The target is a glyoxalase/bleomycin resistance protein/dioxygenase from Oceanithermus, and the binder is a 94-residue minibinder. Every structure and every verdict on binding below comes from computation, and no experiment stands behind any of them.

Target sequence: MKLGFTILFARDLGPLKAFYKDAVGFRAGAEYPEWVEFDTGPAKLALHQAGPDDPETRGVGLFFTVDNVDALVRRLAERGLEPQTAPVDQDFGFRTVAYTDPLGNRVEFGEPLAP

Starting design: SNRLYRALTLIMDDDGNVILQLLYSSPSGSEDAVQKDADKIVEKFKKVLKDIGIDPDDIEVSIDLEKQSVTFHFPATDEQFEKLMKFLRFGLNR

Predicted starting complex, target first:
Amino acid sequence: MKLGFTILFARDLGPLKAFYKDAVGFRAGAEYPEWVEFDTGPAKLALHQAGPDDPETRGVGLFFTVDNVDALVRRLAERGLEPQTAPVDQDFGFRTVAYTDPLGNRVEFGEPLAP
Amino acid sequence: SNRLYRALTLIMDDDGNVILQLLYSSPSGSEDAVQKDADKIVEKFKKVLKDIGIDPDDIEVSIDLEKQSVTFHFPATDEQFEKLMKFLRFGLNR
Repeated sequence: MKLGFTILFARDLGPLKAFYKDAVGFRAGAEYPEWVEFDTGPAKLALHQAGPDDPETRGVGLFFTVDNVDALVRRLAERGLEPQTAPVDQDFGFRTVAYTDPLGNRVEFGEPLAP
Repeated sequence: SNRLYRALTLIMDDDGNVILQLLYSSPSGSEDAVQKDADKIVEKFKKVLKDIGIDPDDIEVSIDLEKQSVTFHFPATDEQFEKLMKFLRFGLNR
């Protein structure tokens, strides 16, 4: 994969920016009034302003790789954010934890486990 | 506004093959409405892709009525992909 984007739509980008940028710690790349993209490697997250009558992104499942799930949990707990369940080592080789983003989507963060 | 989709995924591989997928939700939820909303998305994005220079004959479209998704497969140059990104960043709400 050379390049990828997942675009989330929200009528107010503020809460999504607070969650993904400020709390989770994704580094913002290009930022415009109606568009924020994050430097998350080849598969990038982007946030797009939705019009007042347009649908927002809800009911989707998202997955992002992170370096350290336990450190992420501690960092989010300092901001009053608790995961849906405690972190778990999965049979498919990741330690994972799930959160609910400000739009109500399930967002899973995974740390690769050493073989 | 007349935007029907609630999420969009775009992937380009090293050979220039692009996958553009849109998730939508039809308000009524009837099978006829789900199909009609998919058809509107297909019509709109075929025009967008043609306007950025993609050959209409190279565009493959898949509709999944149960998942309410529309998927486009097409080859693109780096320049055409950048034109598509400009549209998604700046033209989508216009």

The starting design lays its first strand along a strand of the target. Backbone hydrogen bonds join Leu8, Leu10 and Met12 of the binder to Ile7, Phe5 and Lys2/Leu3 of the target. Ahead of that strand, the binder's Arg3 forms a salt bridge with target Asp54, while Arg6 lies against Pro55 and hydrogen-bonds to the backbone of Arg58. The second helix covers the neighbouring surface: Asp78 pairs with Lys2, Met85 rests on Phe5 and Trp35, Arg89 pairs with Glu37, and Phe90 meets Tyr32. The C-terminal loop closes the site, with Leu92 against Phe9 and His48 and Asn93 hydrogen-bonded to the backbone of Gln49. Each swap below is made on the running best, which at first is this design.

With I11E installed, the binder is predicted to prove superior, and the swap is carried forward. Position 11 is in strand 1, where Ile11 lies against target Met1. Glu11 keeps that contact, and the binder's Met12 now also touches Lys2. The contacts change too little to explain the gain; a negative charge close to Lys2 may help, although no salt bridge between the two is modelled.

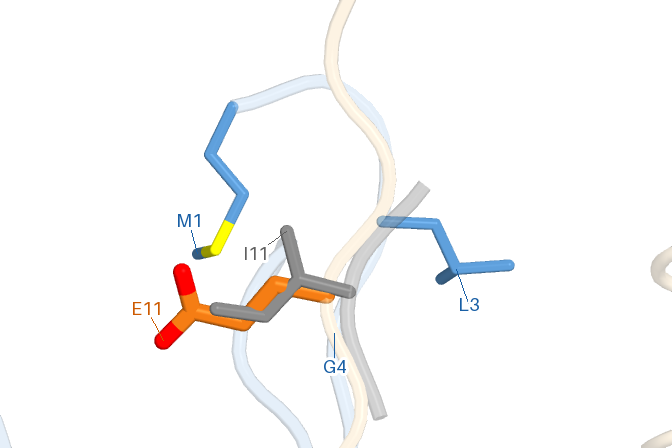
I11E beside target residues Met1, Leu3 and Gly4, with the old side chain in gray, the new one in orange and the target's residues in blue. Each close-up shows one of several predicted models, with close polar atoms joined by dashes; a bond that most other predictions lack is treated as absent in the text.

As a variant of the running best, F81D is predicted to be about as effective a binder of the target, so it is not adopted. Phe81, on helix 2, sits against target Leu3. Asp81 gives up that contact for a salt bridge with Lys2, while the binder's Met12 and Met85 move onto Leu3. The likely reading is an even trade, a hydrophobic contact for a charged one, with neighbours covering the exposed leucine.

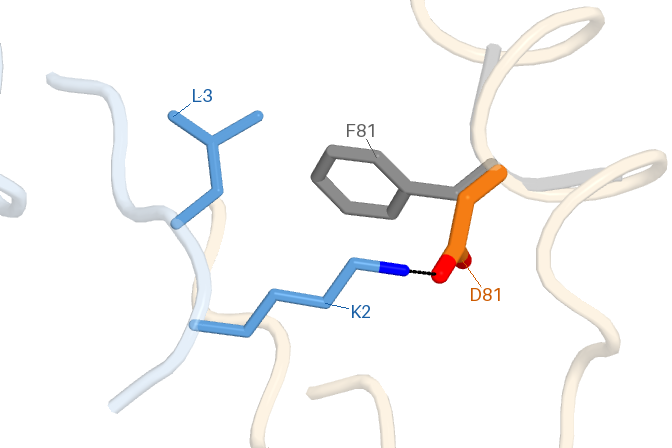
F81D beside target residues Lys2 and Leu3.

Here is what N93R is predicted to do to this binder: it lowers affinity, and the swap is dropped. Asn93, in the C-terminal loop, uses its side chain to hydrogen-bond to the backbone of target Gln49. Arg93 loses that bond and instead lies against Glu34, forming a salt bridge with it. On charge alone the new pairing looks favourable, so the contacts do not settle why this design falls behind.

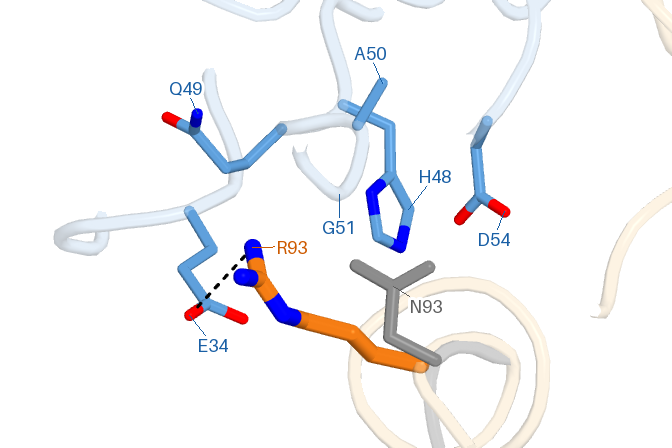
N93R beside target residues Glu34, His48, Gln49, Ala50, Gly51 and Asp54.

In the computed model, M85W renders the binder less sticky toward the target, and the running best stands. Met85, on helix 2, touches both Phe5 and Trp35 of the target. Trp85 still meets Phe5 but no longer reaches Trp35. A plausible reason is that the bulky, rigid indole fits less well here than the slimmer, flexible methionine.

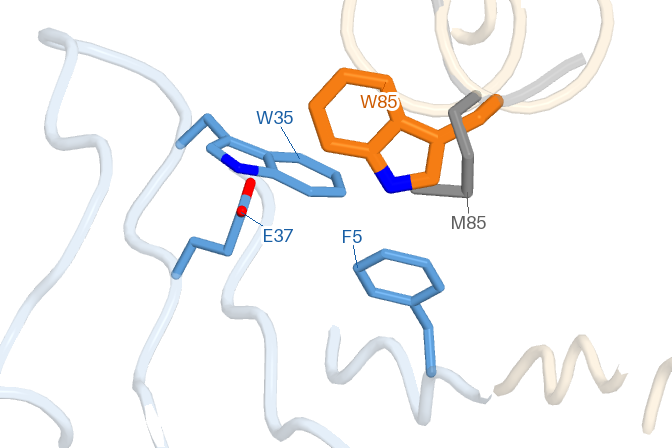
M85W beside target residues Phe5, Trp35 and Glu37.

With R94K, the binder may well bind the target about as avidly as before, by prediction, and the swap is not kept. Arg94 is the last residue of the chain, and in the running best it forms a salt bridge with target Glu34. Lys94 carries the same charge but holds no steady contact. The loss seems to cost little, which suggests that this terminal salt bridge adds little to the predicted hold.

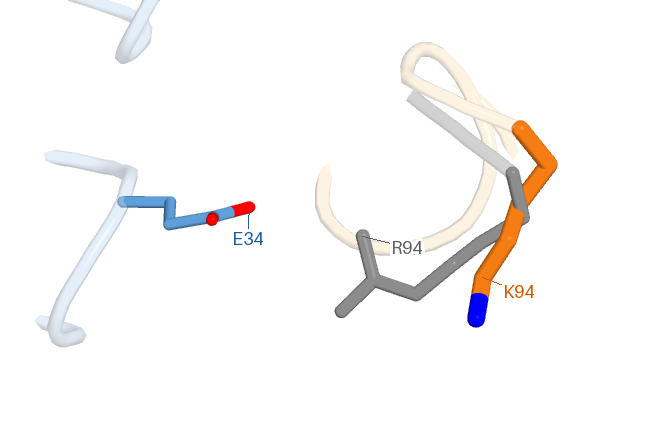
R94K beside target residue Glu34.

With A7L, the predicted hold of the binder on the target tightens, and the swap joins I11E in the running best. Ala7, in strand 1, is too short to do more than graze Ile7, Phe9, Thr57 and Val60 of the target. Leu7 settles firmly against Thr57 and Val60. The gain probably reflects the larger hydrophobic side chain filling space that alanine leaves open.

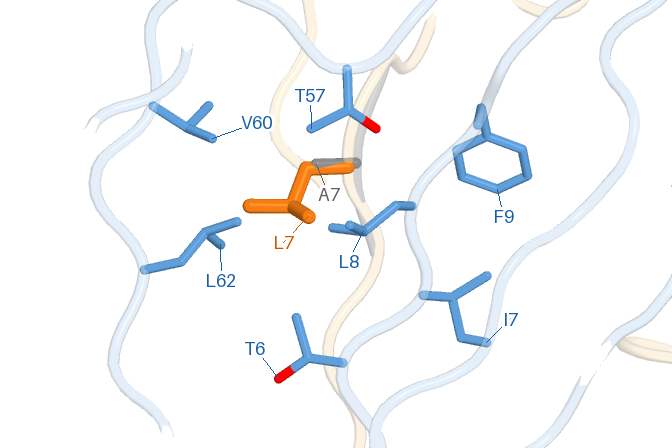
A7L beside target residues Thr6, Ile7, Leu8, Phe9, Thr57, Val60 and Leu62.

With L10I installed, the binder is predicted to prove roughly equivalent, and the running best stays as it is. Leu10 pairs through its backbone with target Phe5 in the strand-to-strand contact. Ile10 keeps that pairing and adds side-chain contact with the same phenylalanine. The two side chains are alike in size and greasiness, which fits the small difference.

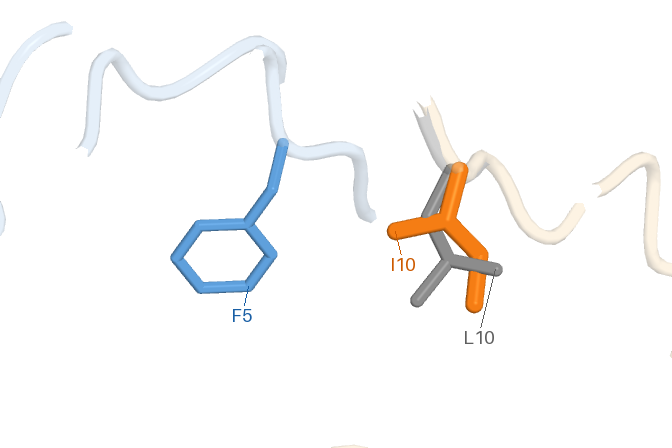
L10I beside target residue Phe5.

As a variant of the running best, M12E is predicted to be a nearly equal binder of the target, and it is not carried forward. Met12, in strand 1, hydrogen-bonds through its backbone to Lys2 and Leu3, and its side chain rests on Lys2. Glu12 keeps both backbone bonds but loses the side-chain contact. The backbone pairing probably matters more here than the side chain does.

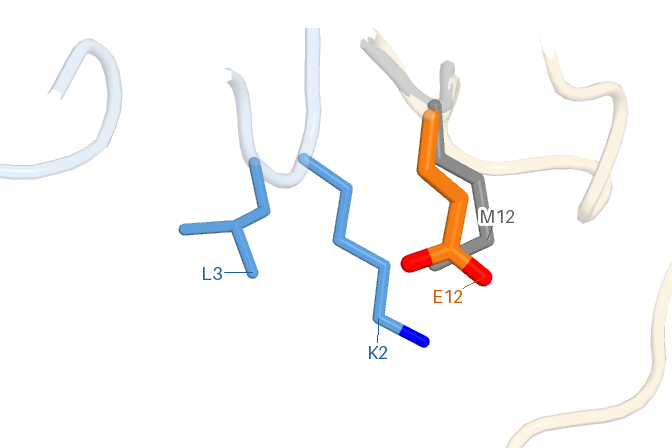
M12E beside target residues Lys2 and Leu3.

Here is what L7K is predicted to do to this binder: it lowers affinity by a wide margin, and the swap is rejected. Leu7 is the residue that rests on target Thr57 and Val60. With Lys7 the model cannot place the binder with any confidence, so there are no new contacts to compare. The likely problem is a positive charge put where a greasy side chain had been lying against valine.

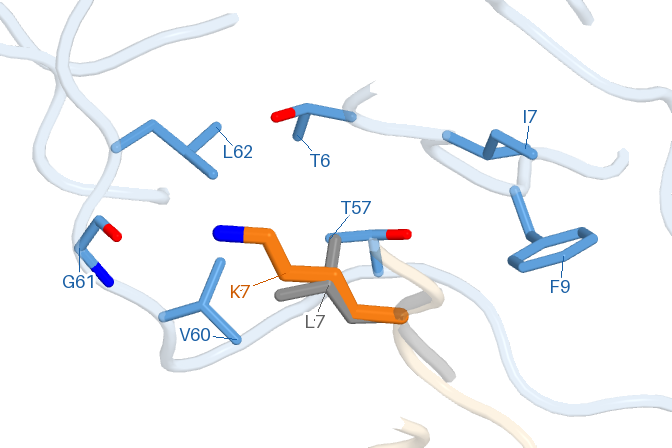
L7K, laid onto the earlier design's pose, beside target residues Thr6, Ile7, Phe9, Thr57, Val60, Gly61 and Leu62.

In the computed model, R89F renders the binder far less sticky toward the target, so the running best is unchanged. Arg89, on helix 2, lies against target Trp35 and forms a salt bridge with Glu37. Phe89 cannot form that salt bridge, and the model finds no trustworthy placement for the variant. Whether the missing charge or the aromatic ring is to blame cannot be told from this design.

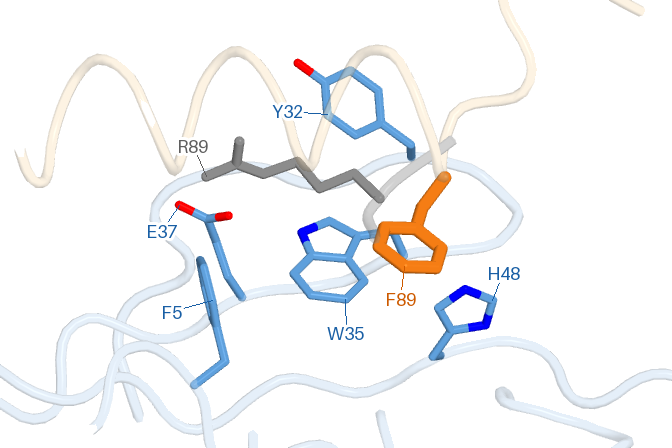
R89F beside target residues Phe5, Tyr32, Trp35, Glu37 and His48.

With R89I, the binder may well bind the target about as before, again by prediction, and the swap is left out. The salt bridge from Arg89 to target Glu37 disappears here too, yet Ile89 settles against Tyr32 and Trp35. The binder's Leu88 loses its contact with Ile7. Since this swap also removes the charge, the salt bridge does not look essential; the poor showing of Phe89 more likely comes from its bulky ring.

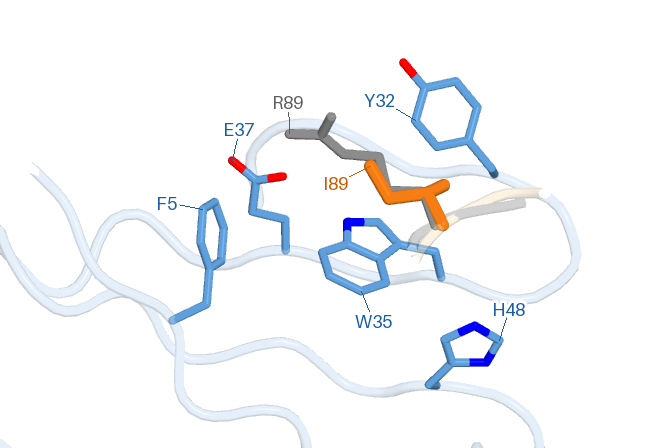
R89I beside target residues Phe5, Tyr32, Trp35, Glu37 and His48.

With L10W, the predicted hold of the binder on the target loosens greatly, and the swap is discarded. Trp10 keeps the backbone pairing with target Phe5 and gains contact with Leu3 and Phe5. Elsewhere, though, Met12 leaves Lys2, Asp78 loses its salt bridge with Lys2, and Met85 loses Trp35. Tryptophan is much larger than leucine or isoleucine, and it probably pushes these neighbours out of place.

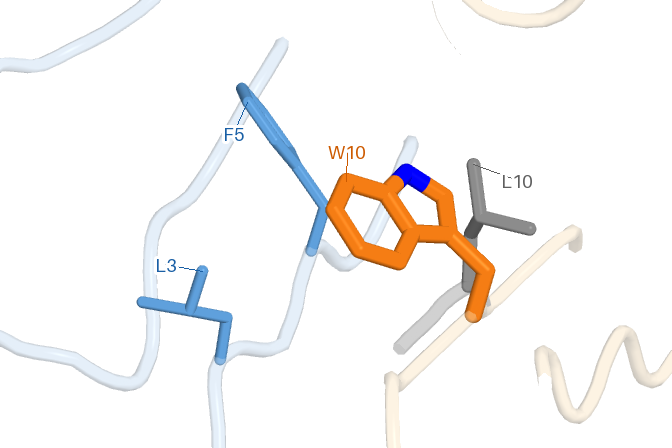
L10W beside target residues Leu3 and Phe5.

With F81V installed, the binder is predicted to prove more or less equivalent, and the running best stands. Val81 is smaller than Phe81 and only grazes target Leu3, and Met12 loses its contact with Lys2. As with Asp81, giving up the phenylalanine changes little, so this spot on helix 2 seems to contribute only modestly.

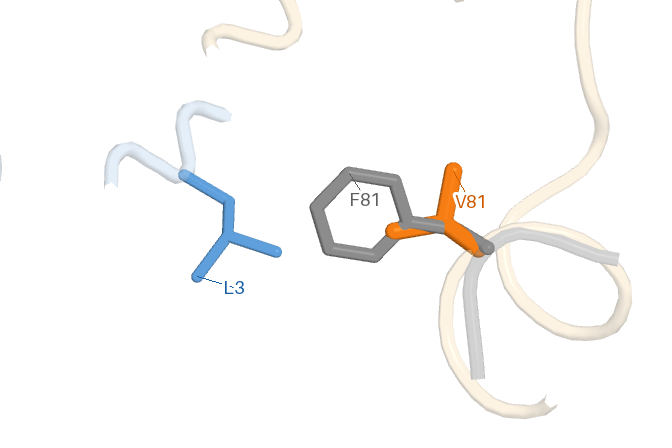
F81V beside target residue Leu3.

As a variant of the running best, H73R is predicted to be about as effective a binder of the target, and it is not adopted. His73 is in strand 4 and has no steady contact with the target, and neither does Arg73. With nothing touched before or after, little change is to be expected.

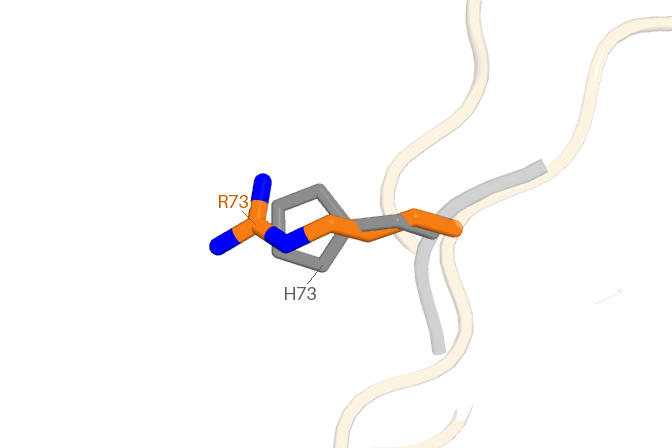
H73R, with no target residue close enough to be drawn.

Here is what N93R, now tried alongside Leu7, is predicted to do to this binder: it leaves affinity about unchanged, and the swap is again not kept. Arg93 once more trades the hydrogen bond to the backbone of target Gln49 for a salt bridge with Glu34, and it also touches His48. Around it, Arg3 shifts its backbone-directed hydrogen bond from Pro55 to Gln49, while Tyr5 leaves Phe9 and Leu92 leaves His48. The same swap looked unfavourable before Leu7 was present, and the contacts do not explain the difference.

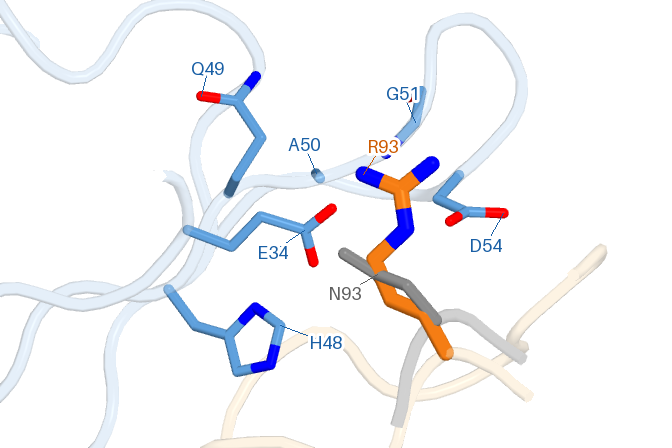
N93R, in the design that carries Leu7, beside target residues Glu34, His48, Gln49, Ala50, Gly51 and Asp54.

In the computed model, R6L renders the binder far less sticky toward the target, and it is rejected. Arg6, at the start of strand 1, lies against target Pro55, its side chain hydrogen-bonds to the backbone of Arg58, and its own backbone bonds to Thr57. With Leu6 no confident placement emerges. Leucine cannot make the side-chain hydrogen bond, and that loss is the likeliest reason.

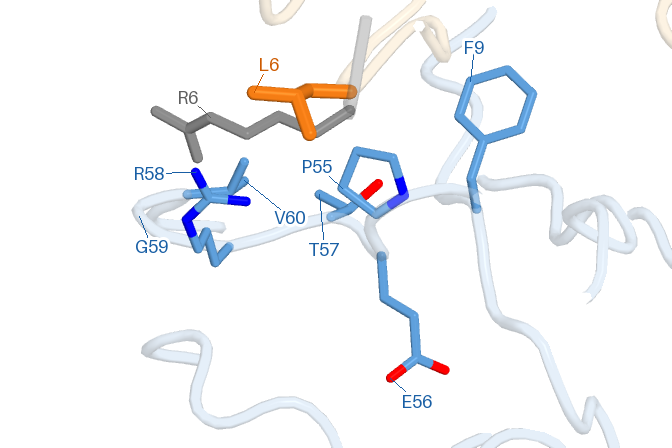
R6L beside target residues Phe9, Pro55, Glu56, Thr57, Arg58, Gly59 and Val60.

With N93Y, the binder may well bind the target much as before, by prediction, and the swap is not carried forward. Tyr93 gives up the hydrogen bond to Gln49 but spreads over Phe9, His48, Gln49, Ala50 and Asp54 of the target. In exchange, Arg3 loses its bond to the backbone of Pro55, Tyr5 leaves Phe9 and Arg6 leaves Pro55. The broad new contact is probably offset by these losses nearby.

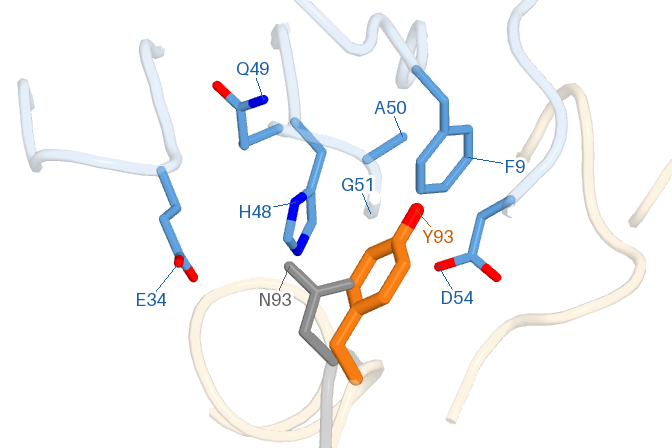
N93Y beside target residues Phe9, Glu34, His48, Gln49, Ala50, Gly51 and Asp54.

With L8A, the predicted hold of the binder on the target is about unchanged, and the running best remains. Leu8 pairs through its backbone with target Ile7, and its side chain touches Ile7 and Phe9. Ala8 keeps the pairing and the Ile7 contact but loses Phe9. Leu92 and Asn93 also lose their contacts, while Arg89 gains a backbone hydrogen bond to His48. The retained strand pairing may be what keeps this design level.

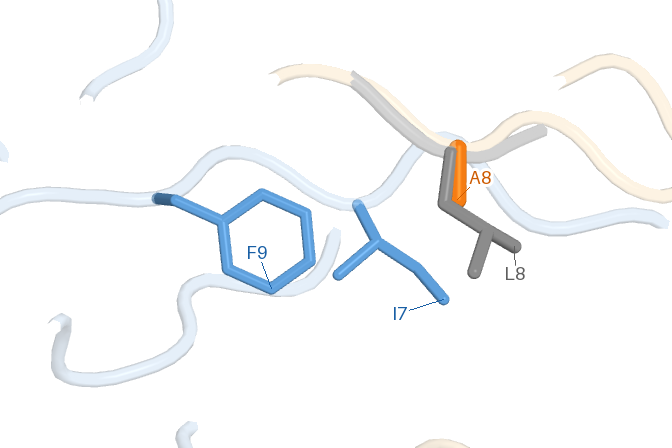
L8A beside target residues Ile7 and Phe9.

The overall best is therefore the starting design with A7L + I11E, predicted to bind far more strongly than the design it came from. Each swap gave a plain predicted gain when it was added.

Final design: SNRLYRLLTLEMDDDGNVILQLLYSSPSGSEDAVQKDADKIVEKFKKVLKDIGIDPDDIEVSIDLEKQSVTFHFPATDEQFEKLMKFLRFGLNR

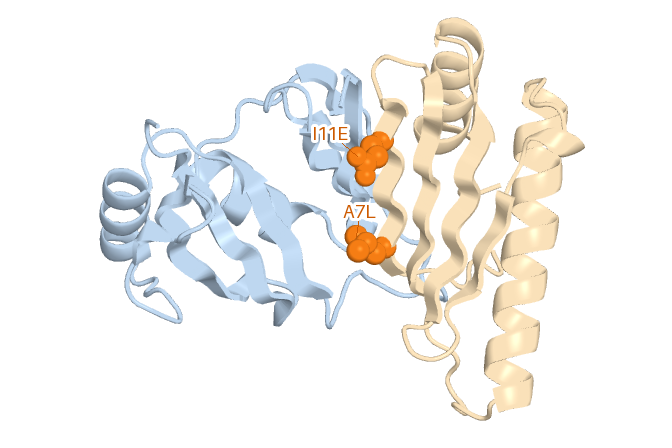
The whole final complex, with the target in pale blue, the binder in pale orange and the side chains that differ from the start, Leu7 and Glu11, as orange spheres.

For this target, the predictions favor a binder strand that pairs with the target strand running from Lys2 to Ile7, with side chains chosen position by position. Position 7 wants a mid-sized greasy residue against Thr57 and Val60: leucine is favored over alanine, and lysine is strongly disfavored. Position 6 is best left as arginine, which meets Pro55 and the backbone of Arg58; leucine, the only alternative tried, fares far worse. Position 10 accepts leucine or isoleucine but not tryptophan. At position 11, beside Met1, glutamate is favored over isoleucine, though the contacts do not show why.

On helix 2, position 85 favors flexible methionine over tryptophan against Phe5 and Trp35. Position 89 takes arginine or isoleucine beside Trp35 but not phenylalanine, so the salt bridge with Glu37 appears dispensable while a bulky ring does not suit. Positions 8, 12, 81 and 94 tolerate the changes tried, and position 73 lies away from the target. Position 93 is less settled: asparagine and tyrosine come out about level, while arginine looks worse in one background and level in the other. The binder's Arg3 with Asp54, Asp78 with Lys2, and Phe90 with Tyr32 persist in the final model, but none of these binder residues was varied, so their importance remains an assumption. Above all, the predictions caution against putting a charge at position 7, removing the arginine at position 6, or forcing large aromatic rings into positions 10, 85 and 89.